# Reshaping a minibinder against an HTH domain-containing protein

The target is an HTH domain-containing protein from Haloglomus.

Target sequence: MNLSSSQAFGTDRPPVTAVHLFVRSLSPDSDGGRVEELVAQLDDLDEAIDTTVHIWGDAVGLEGPLAETPPARFVLDEVADFRDWAARHGAELVGFETRETACAFTDRNCRLLSLPTVALAATRGDELVGVAPVQVDDDHVTVDDLLAAVEPTEKRLVAQ

Starting minibinder: GSEYVIAYYTEPVKEGLRRNYLIFEREDGEYYAEYAGEQEQYRVGKREIIISEPKFAEPIKLDKETYEKLLKKAREQYERRRR

Backbone model:
């Protein structure tokens, strides 16, 4: 079969109750409308599924005062949840990369975490049950793959 | 050494929008503010939109009077949060 979207998280368990889309920006100059297309796909989901769009920028500080601001804490807490989920499921997050940059208040480099262009999380109640983009063995699970797995393709074709 | 006095000042820009600044003094006696990101929450129809966007801006130098005013505001905000 093509991808790991056939995982058990959508089989004999309660349905997904919320989907969270994470993007760097809603600015129209970002990537030619890909974010708008993803948002439109969120609108096509079953009305029982809550949807949230998070704008979290393109990077977050990993240490020191830049990691302790309210926006940084939110992002770092979400990423920690994603990493924990990935570890439990034998997956590796894609698009979360550490880099260094000049740090004005210490005259030393600061470590930043670059964030992916888009990410998606699916929850069942308070439980995180899916994250994309991830790598599972040789399979790349994209945001589009995870979104399709929330509602199987058969349902989408009928709704057209 | 680069020891700093660091405080957070949260500017309430408008309903639901907050901007965050680091304010600090370096060992050479100069004062700075660095924009550190924003938070906003609002709805579009039934969809929640949540902004929690860290920023990495170049610090701007402050004169002493501005620094002391911002530091006072930051301390007042800290005291309110402790209640």
């Amino acid at each position: 079969m093509n991808l790991s979207s056939s995982q058990a998280f959508g089989t004999d368990r309660p349905p997904v109750t919320a989907v969270h889309l994470f993007v760097r920006s809603l600015s129209p100059d970002s990537d030619g409308g890909r974010v708008e297309e993803l948002v439109a796909q969120l609108d096509d989901l079953d009305e029982a599924i809550d949807t949230t769009v998070h704008i979290w920028g393109d990077a977050v500080g990993l240490e020191g005062p830049l990691a302790e601001t309210p926006p940084a804490r939110f992002v770092l807490d979400e990423v920690a949840d994603f990493r924990d989920w990935a570890a439990r499921h034998g997956a590796e997050l894609v698009g979360f990369e550490t880099r260094e940059t000049a740090c004005a208040f210490t005259d030393r480099n600061c470590r930043l975490l670059s964030l992916p262009t888009v990410a998606l999380a699916a929850t069942r109640g308070d439980e995180l049950v899916g994250v994309a983009p991830v790598q599972v063995d040789d399979d790349h699970v994209t945001v589009d793959d995870l979104l399709a797995a929330v509602e199987p393709t058969e349902k989408r074709l009928v709704a057209q | 050494g680069s020891e700093y006095v660091i405080a957070y000042y949260t500017e309430p820009v408008k309903e639901g929008l907050r901007r965050n600044y680091l304010i600090f003094e370096r060992e050479d006696g100069e004062y700075y503010a660095e924009y550190a990101g924003e938070q906003e929450q609002y709805r579009v129809g039934k969809r929640e939109i949540i902004i929690s966007e860290p920023k990495f801006a170049e610090p701007i130098k402050l004169d002493k009077e501005t620094y002391e005013k911002l530091l006072k505001k930051a301390r007042e905000q800290y005291e309110r949060r402790r209640r």

Every structure and every change in binding described here is a computed prediction, not a measurement.

## 1. What does Gln39→Gly + Ser52→Glu + Pro54→Ala + Phe56→Asp do?

The combination is predicted to diminish binding sharply. In the starting design, our first baseline, Phe56 nestles among the target's Ala59, Val60, Gly61, Leu66 and Leu112. The binder's Gln39, Ser52 and Pro54 all meet target Pro71, with Pro54 also covering Val60, Ala72 and Val75.

The variant cannot be placed reliably on the target. Removing nonpolar bulk and bringing acids to this greasy surface is a plausible cause, though no single substitution can be blamed.

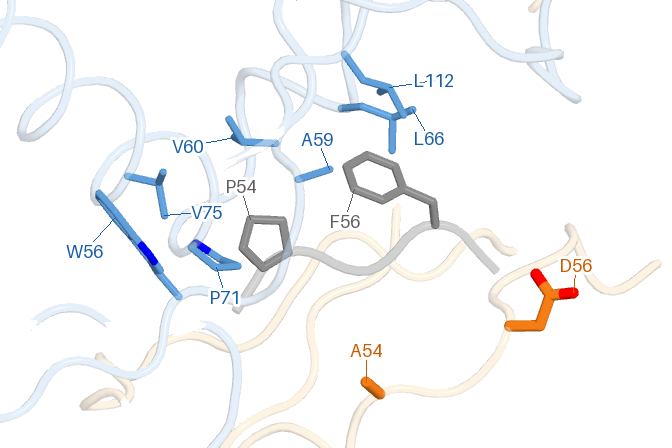
Pro54→Ala and Phe56→Asp laid onto the earlier pose near target Val60, Leu66, Pro71 and Leu112, with old side chains gray, new ones orange and target residues blue. Only one of the repeated predictions is pictured each time, with dashes for its possible hydrogen bonds; the description keeps to bonds found in a majority of the models.

## 2. How does Asn20→Phe fare?

This substitution is predicted to boost binding. Asn20, on the binder's second strand, only grazes the target's Pro70 and Pro71, whereas phenylalanine rests against both. Proline rings make good partners for an aromatic face, which probably explains the gain. Binder Ser52 also trades its packing against Pro71 for a hydrogen bond to that residue's backbone. Phe20 joins the baseline.

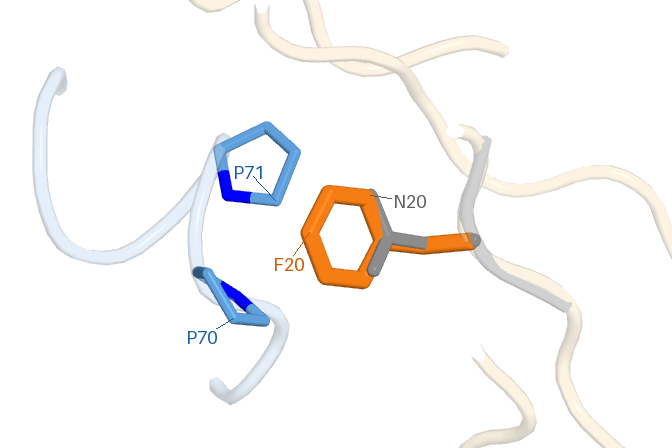
Asn20→Phe beside target Pro70 and Pro71.

## 3. What happens with Glu53→Lys?

The charge reversal is predicted to be damaging. Both side chains, on the binder's fourth strand, lie against target Trp56 and Gly57, so the direct contacts do not explain it. A positive charge may be less welcome near the target's Arg24. Farther away, binder Leu22 loses target Phe105, and binder Phe24 loses Ala104. Glu53 stays.

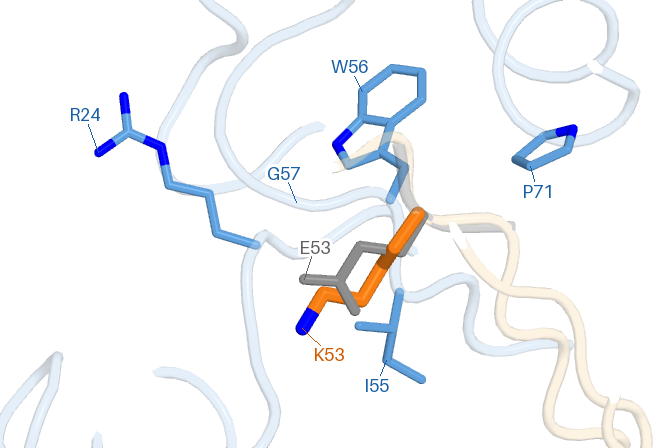
Glu53→Lys with target Arg24, Trp56 and Gly57.

## 4. What comes of Ala36→Gln + Ile49→Gly + Ile51→Met + Glu53→Gln?

Predicted binding is greatly diminished, and the set is dropped. In the baseline, Ala36 skims target Thr69, while Ile49 and Ile51 lean on target Val53 and Ile55, and Glu53 on Trp56 and Gly57. The binder's fourth strand pairs with a target strand here, backbone to backbone.

No trustworthy pose emerges for the variant. Glycine removes a hydrophobic side chain and favors strands poorly, so it may loosen that pairing, but the other substitutions could contribute too.

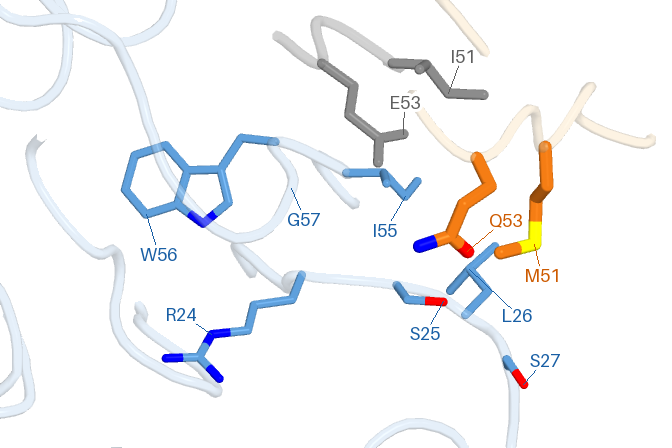
Glu53→Gln and Ile51→Met laid onto the earlier pose near target Arg24, Leu26, Ile55 and Trp56.

## 5. Where does Ile6→Val + Tyr8→Trp + Leu22→Tyr + Glu34→Gln lead?

Together these are predicted to be advantageous. Val6 settles against target Pro65 and Phe105, where the baseline's Ile6 has no consistent partner. Tyr8 merely brushes target Glu68, but Trp8 covers Thr69 and Pro70. Tyr22 keeps leucine's contacts with target Pro65, Leu66 and Phe105 and adds Thr69. Gln34, like the glutamate before it, stays at the fringe near target Ala104 and Phe105.

Broader coverage of a mostly nonpolar patch is the likely benefit, although the credit belongs to the group. All four enter the baseline.

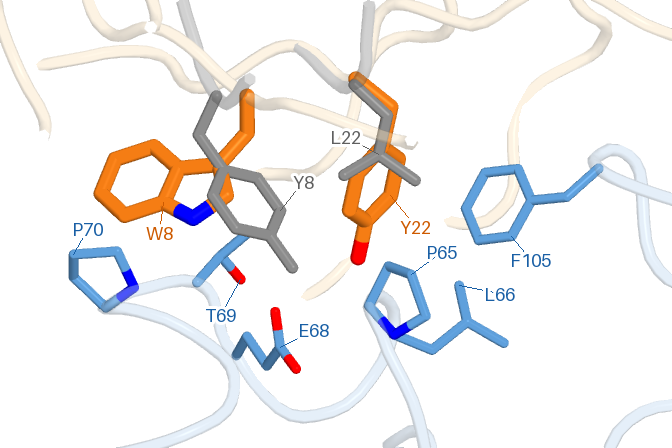
Leu22→Tyr and Tyr8→Trp with target Pro65, Leu66, Thr69, Pro70 and Phe105.

## 6. What about Gln34→His?

Histidine here is predicted to diminish binding. Gln34, on the binder's third strand, lightly touches target Ala104 and Phe105, and His34 is just as tentative against Leu66 and Phe105. Binder Tyr4 even gains packing against Phe105. The contacts offer no clear reason for the loss, and Gln34 remains.

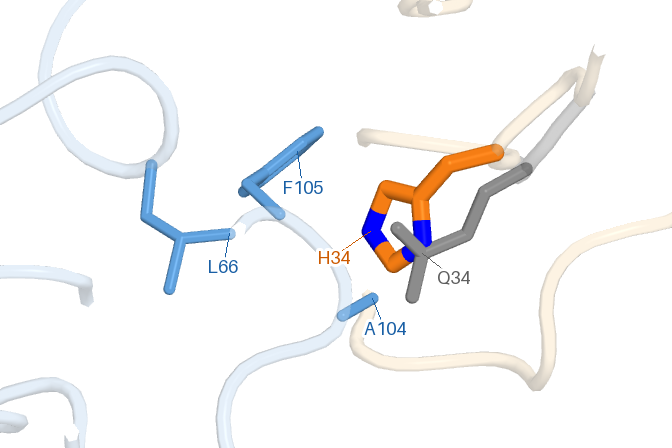
Gln34→His near target Leu66, Ala104 and Phe105.

## 7. What is the effect of Tyr4→Arg + Tyr22→Phe + Ile49→Val + Ile50→Leu?

The set is predicted to be tolerated, with binding about the same. Arg4 gives up tyrosine's faint contact with target Phe105. Phe22 keeps all of Tyr22's partners, suggesting that the ring matters more than the hydroxyl.

Val49 has a looser hold on target Val53. Leu50 loses target Phe74 but keeps Thr52, His54 and the backbone hydrogen bonds to Val53 and Ile55. The strand pairing apparently accommodates these similar hydrophobic side chains. With no gain, the baseline stands.

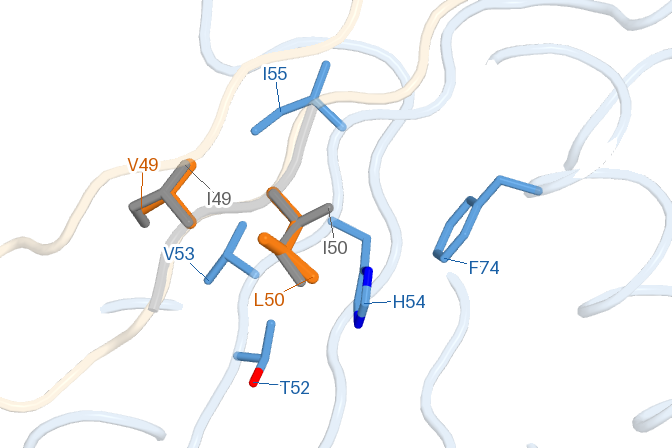
Ile50→Leu and Ile49→Val along target Thr52, Val53, His54, Ile55 and Phe74.

## 8. How does Phe24→Asp play out?

On its own, this substitution is predicted to be severely damaging. Phe24, on the binder's second strand, sits against the target loop bearing Ala104 and Phe105, while aspartate hardly reaches Phe105. Binder Val6 also loses target Pro65 and Phe105, and Tyr22 loses Leu66.

Gln34 moves closer to target Phe105, evidently without making up the difference. The ring seems to anchor a hydrophobic cluster that a small, charged side chain cannot sustain. Phe24 is kept.

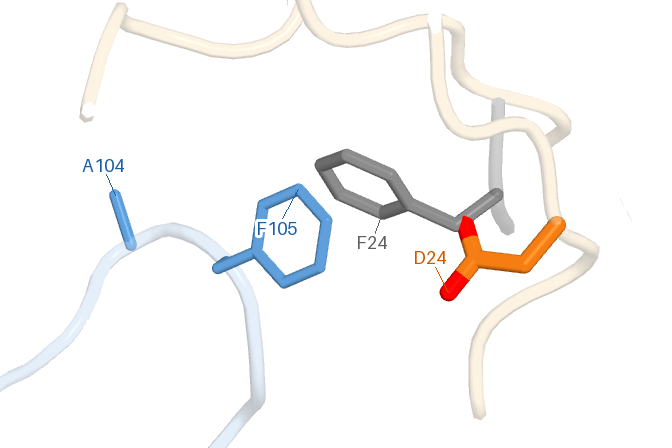
Phe24→Asp opposite target Ala104 and Phe105.

## 9. What follows from Arg26→Tyr + Glu48→Asp + Ile50→Val + Glu53→Gly?

Binding is predicted to diminish. Tyr26 forfeits arginine's salt bridge with target Asp107. Asp48 preserves glutamate's contacts, and Val50 keeps its backbone bonds, but it no longer reaches target Thr52 or Phe74. Gly53 retains only glancing contact around target Trp56.

The whole pose shifts, drawing binder Val6 away from target Pro65 and Phe105. Lost charge pairing and thinner packing may both matter. The baseline is unchanged.

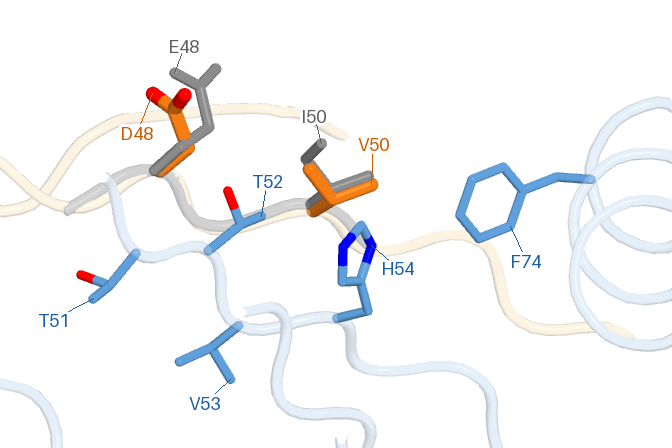
Ile50→Val and Glu48→Asp beside target Thr51, Thr52, Val53, His54 and Phe74.

## 10. What does Ser52→Asn bring?

Asparagine is predicted to be tolerated, without an advantage. Like serine, it bonds through its backbone to target Ile55 and touches Phe74. The hydrogen bond to target Pro71's backbone gives way to packing, and binder Gln39 loses its bond to Pro70. Those bonds appear replaceable, but Ser52 stays.

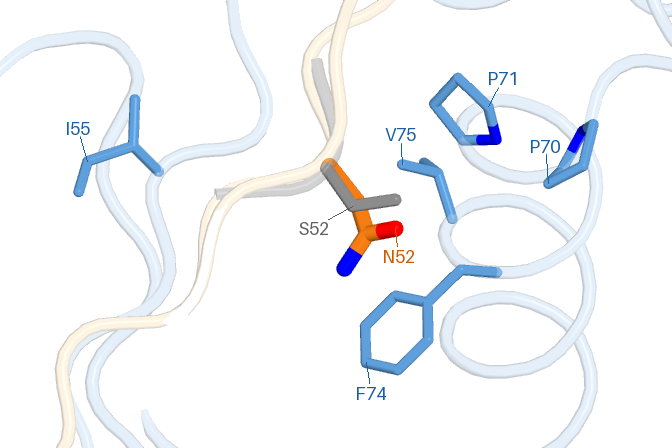
Ser52→Asn among target Ile55, Pro71 and Phe74.

## 11. And Ser52→Phe?

Predicted binding is again essentially unchanged. The ring lies against target Pro71 and Phe74, and the backbone bond to Ile55 survives. However, serine's bond to Pro71 goes, and binder Gln39 loses touch with both target prolines. New packing may simply offset what it displaces, so the baseline keeps serine.

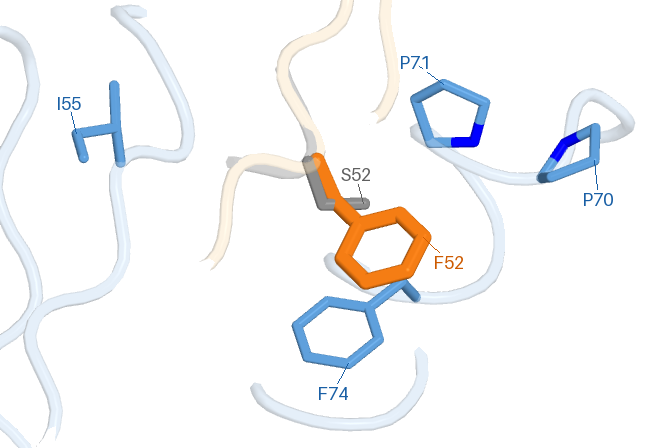
Ser52→Phe with target Ile55, Pro70, Pro71 and Phe74.

## 12. How does the design respond to Tyr4→Leu + Phe20→Leu + Ile49→Met + Phe56→His?

This combination is predicted to be damaging. Leu4 lacks tyrosine's light touch on target Phe105. Leu20 still meets the target prolines and adds Thr69, while Met49 keeps Val53 and adds Leu26. His56 gains a hydrogen bond to the backbone of target Ala59 but loses Leu66.

More partners need not mean a better fit. Histidine's polarity or the missing ring at position 20 could be costly, though neither is isolated. None of the set is adopted.

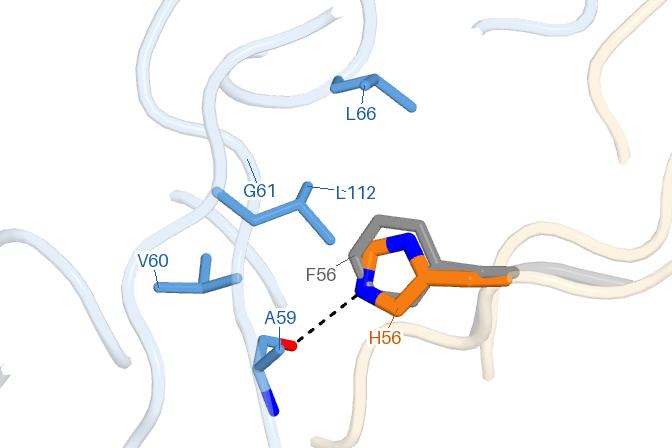
Phe56→His among target Ala59, Val60, Leu66 and Leu112.

## 13. What results from Arg47→Asn?

The swap is predicted to be tolerated. Arg47, on the binder's fourth strand, forms a salt bridge with target Asp43, hydrogen bonds to Thr51 and the Val39 backbone, and rests against Val53. Asparagine loses the Val39 bond but still bonds to Asp43 and Thr51 and touches Val53.

Binder Lys46 also picks up bonds to the target backbone at Leu45 and Asp46. Hydrogen bonding seems able to stand in for the charge. With nothing gained overall, Arg47 remains.

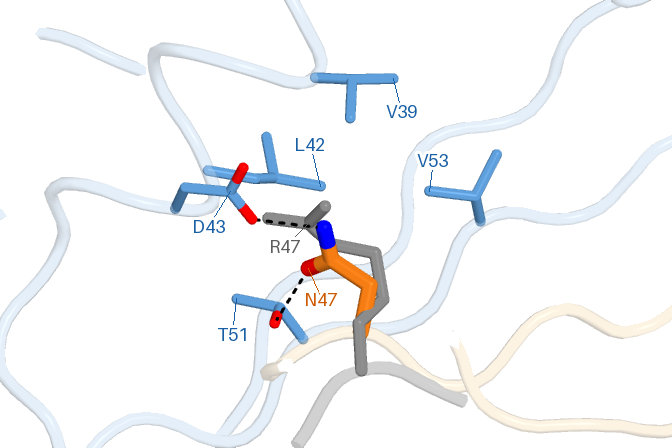
Arg47→Asn with target Val39, Asp43, Thr51 and Val53.

## 14. What do we get from Phe24→Tyr + Glu38→Phe + Ile50→Arg + Glu53→Leu?

These are predicted to diminish binding greatly. Tyr24 holds target Phe105 but loses Ala104, and Phe38 stays as marginal to Pro71 as glutamate was. Arg50 keeps the strand pairing yet loses target Phe74. Leu53 exchanges target Gly57 for Ile55.

Binder Gln39 and Ser52 also lose their bonds to the proline backbones. These modest shifts do not fully explain so large a drop, though a charge at hydrophobic position 50 is one suspect. The baseline holds.

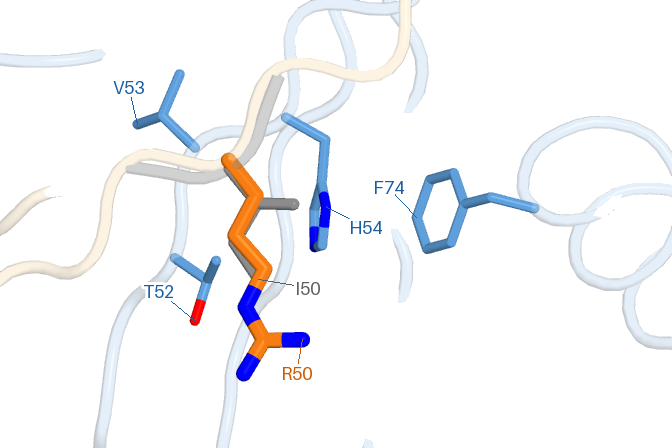
Ile50→Arg near target Thr52, Val53, His54 and Phe74.

## 15. What happens with Val6→Asp + Phe24→Leu + Gln39→Glu + Arg47→Leu?

The set is predicted to be heavily damaging and is discarded. Asp6 abandons target Pro65 and Phe105, and Leu24 loses Ala104 and scarcely meets Phe105. Glu39 keeps target Pro71 but loses Pro70. Leu47 lies against target Leu42 and Asp43 but cannot supply arginine's salt bridge or hydrogen bonds.

The weakened Phe105 cluster echoes round 8, although several parts of the interface suffer at once here.

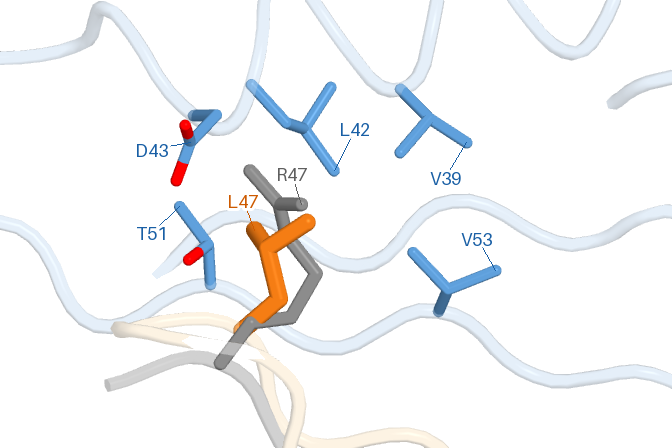
Arg47→Leu with target Val39, Leu42, Asp43, Thr51 and Val53.

## What does this target want from a binder?

The best design is the baseline from round 5, carrying Ile6→Val + Tyr8→Trp + Asn20→Phe + Leu22→Tyr + Glu34→Gln. It is predicted to bind far better than the start.

Final sequence: GSEYVVAWYTEPVKEGLRRFYYIFEREDGEYYAQYAGEQEQYRVGKREIIISEPKFAEPIKLDKETYEKLLKKAREQYERRRR

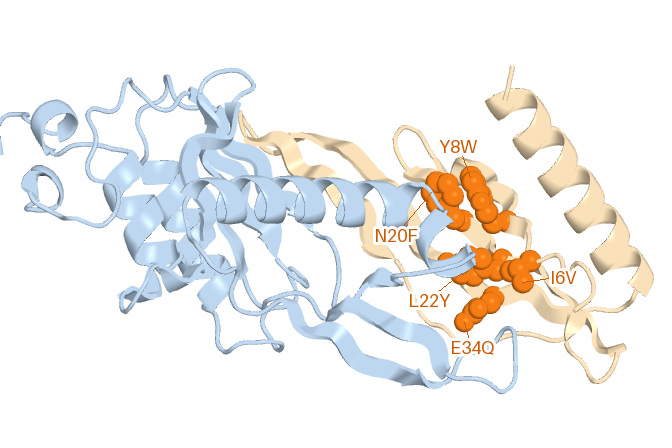
The final complex, with the target pale blue, the binder pale orange and side chains that differ from the start as orange spheres.

The predictions favor a broad hydrophobic face next to a paired strand. The clearest single-residue evidence supports binder Phe20 against target Pro70 and Pro71, and Phe24 against Ala104 and Phe105. With support only from grouped substitutions, they also favor Val6, Trp8 and an aromatic at 22 over the target's Pro65 to Pro70 stretch, and Pro54 and Phe56 around target Val60.

Along the binder's fourth strand, they favor backbone pairing with target Thr51, Val53 and Ile55, hydrophobic side chains at 49 to 51, and a hydrogen-bond donor at 47 facing target Asp43. Position 52 accepts serine, asparagine or phenylalanine. Arg26 supplies a salt bridge to target Asp107, though its worth is not tested alone.

The predictions argue against aspartate at binder position 24, lysine at 53 and histidine at 34. More tentatively, they discourage glycine in the paired strand and charges in place of the binder's hydrophobic contacts.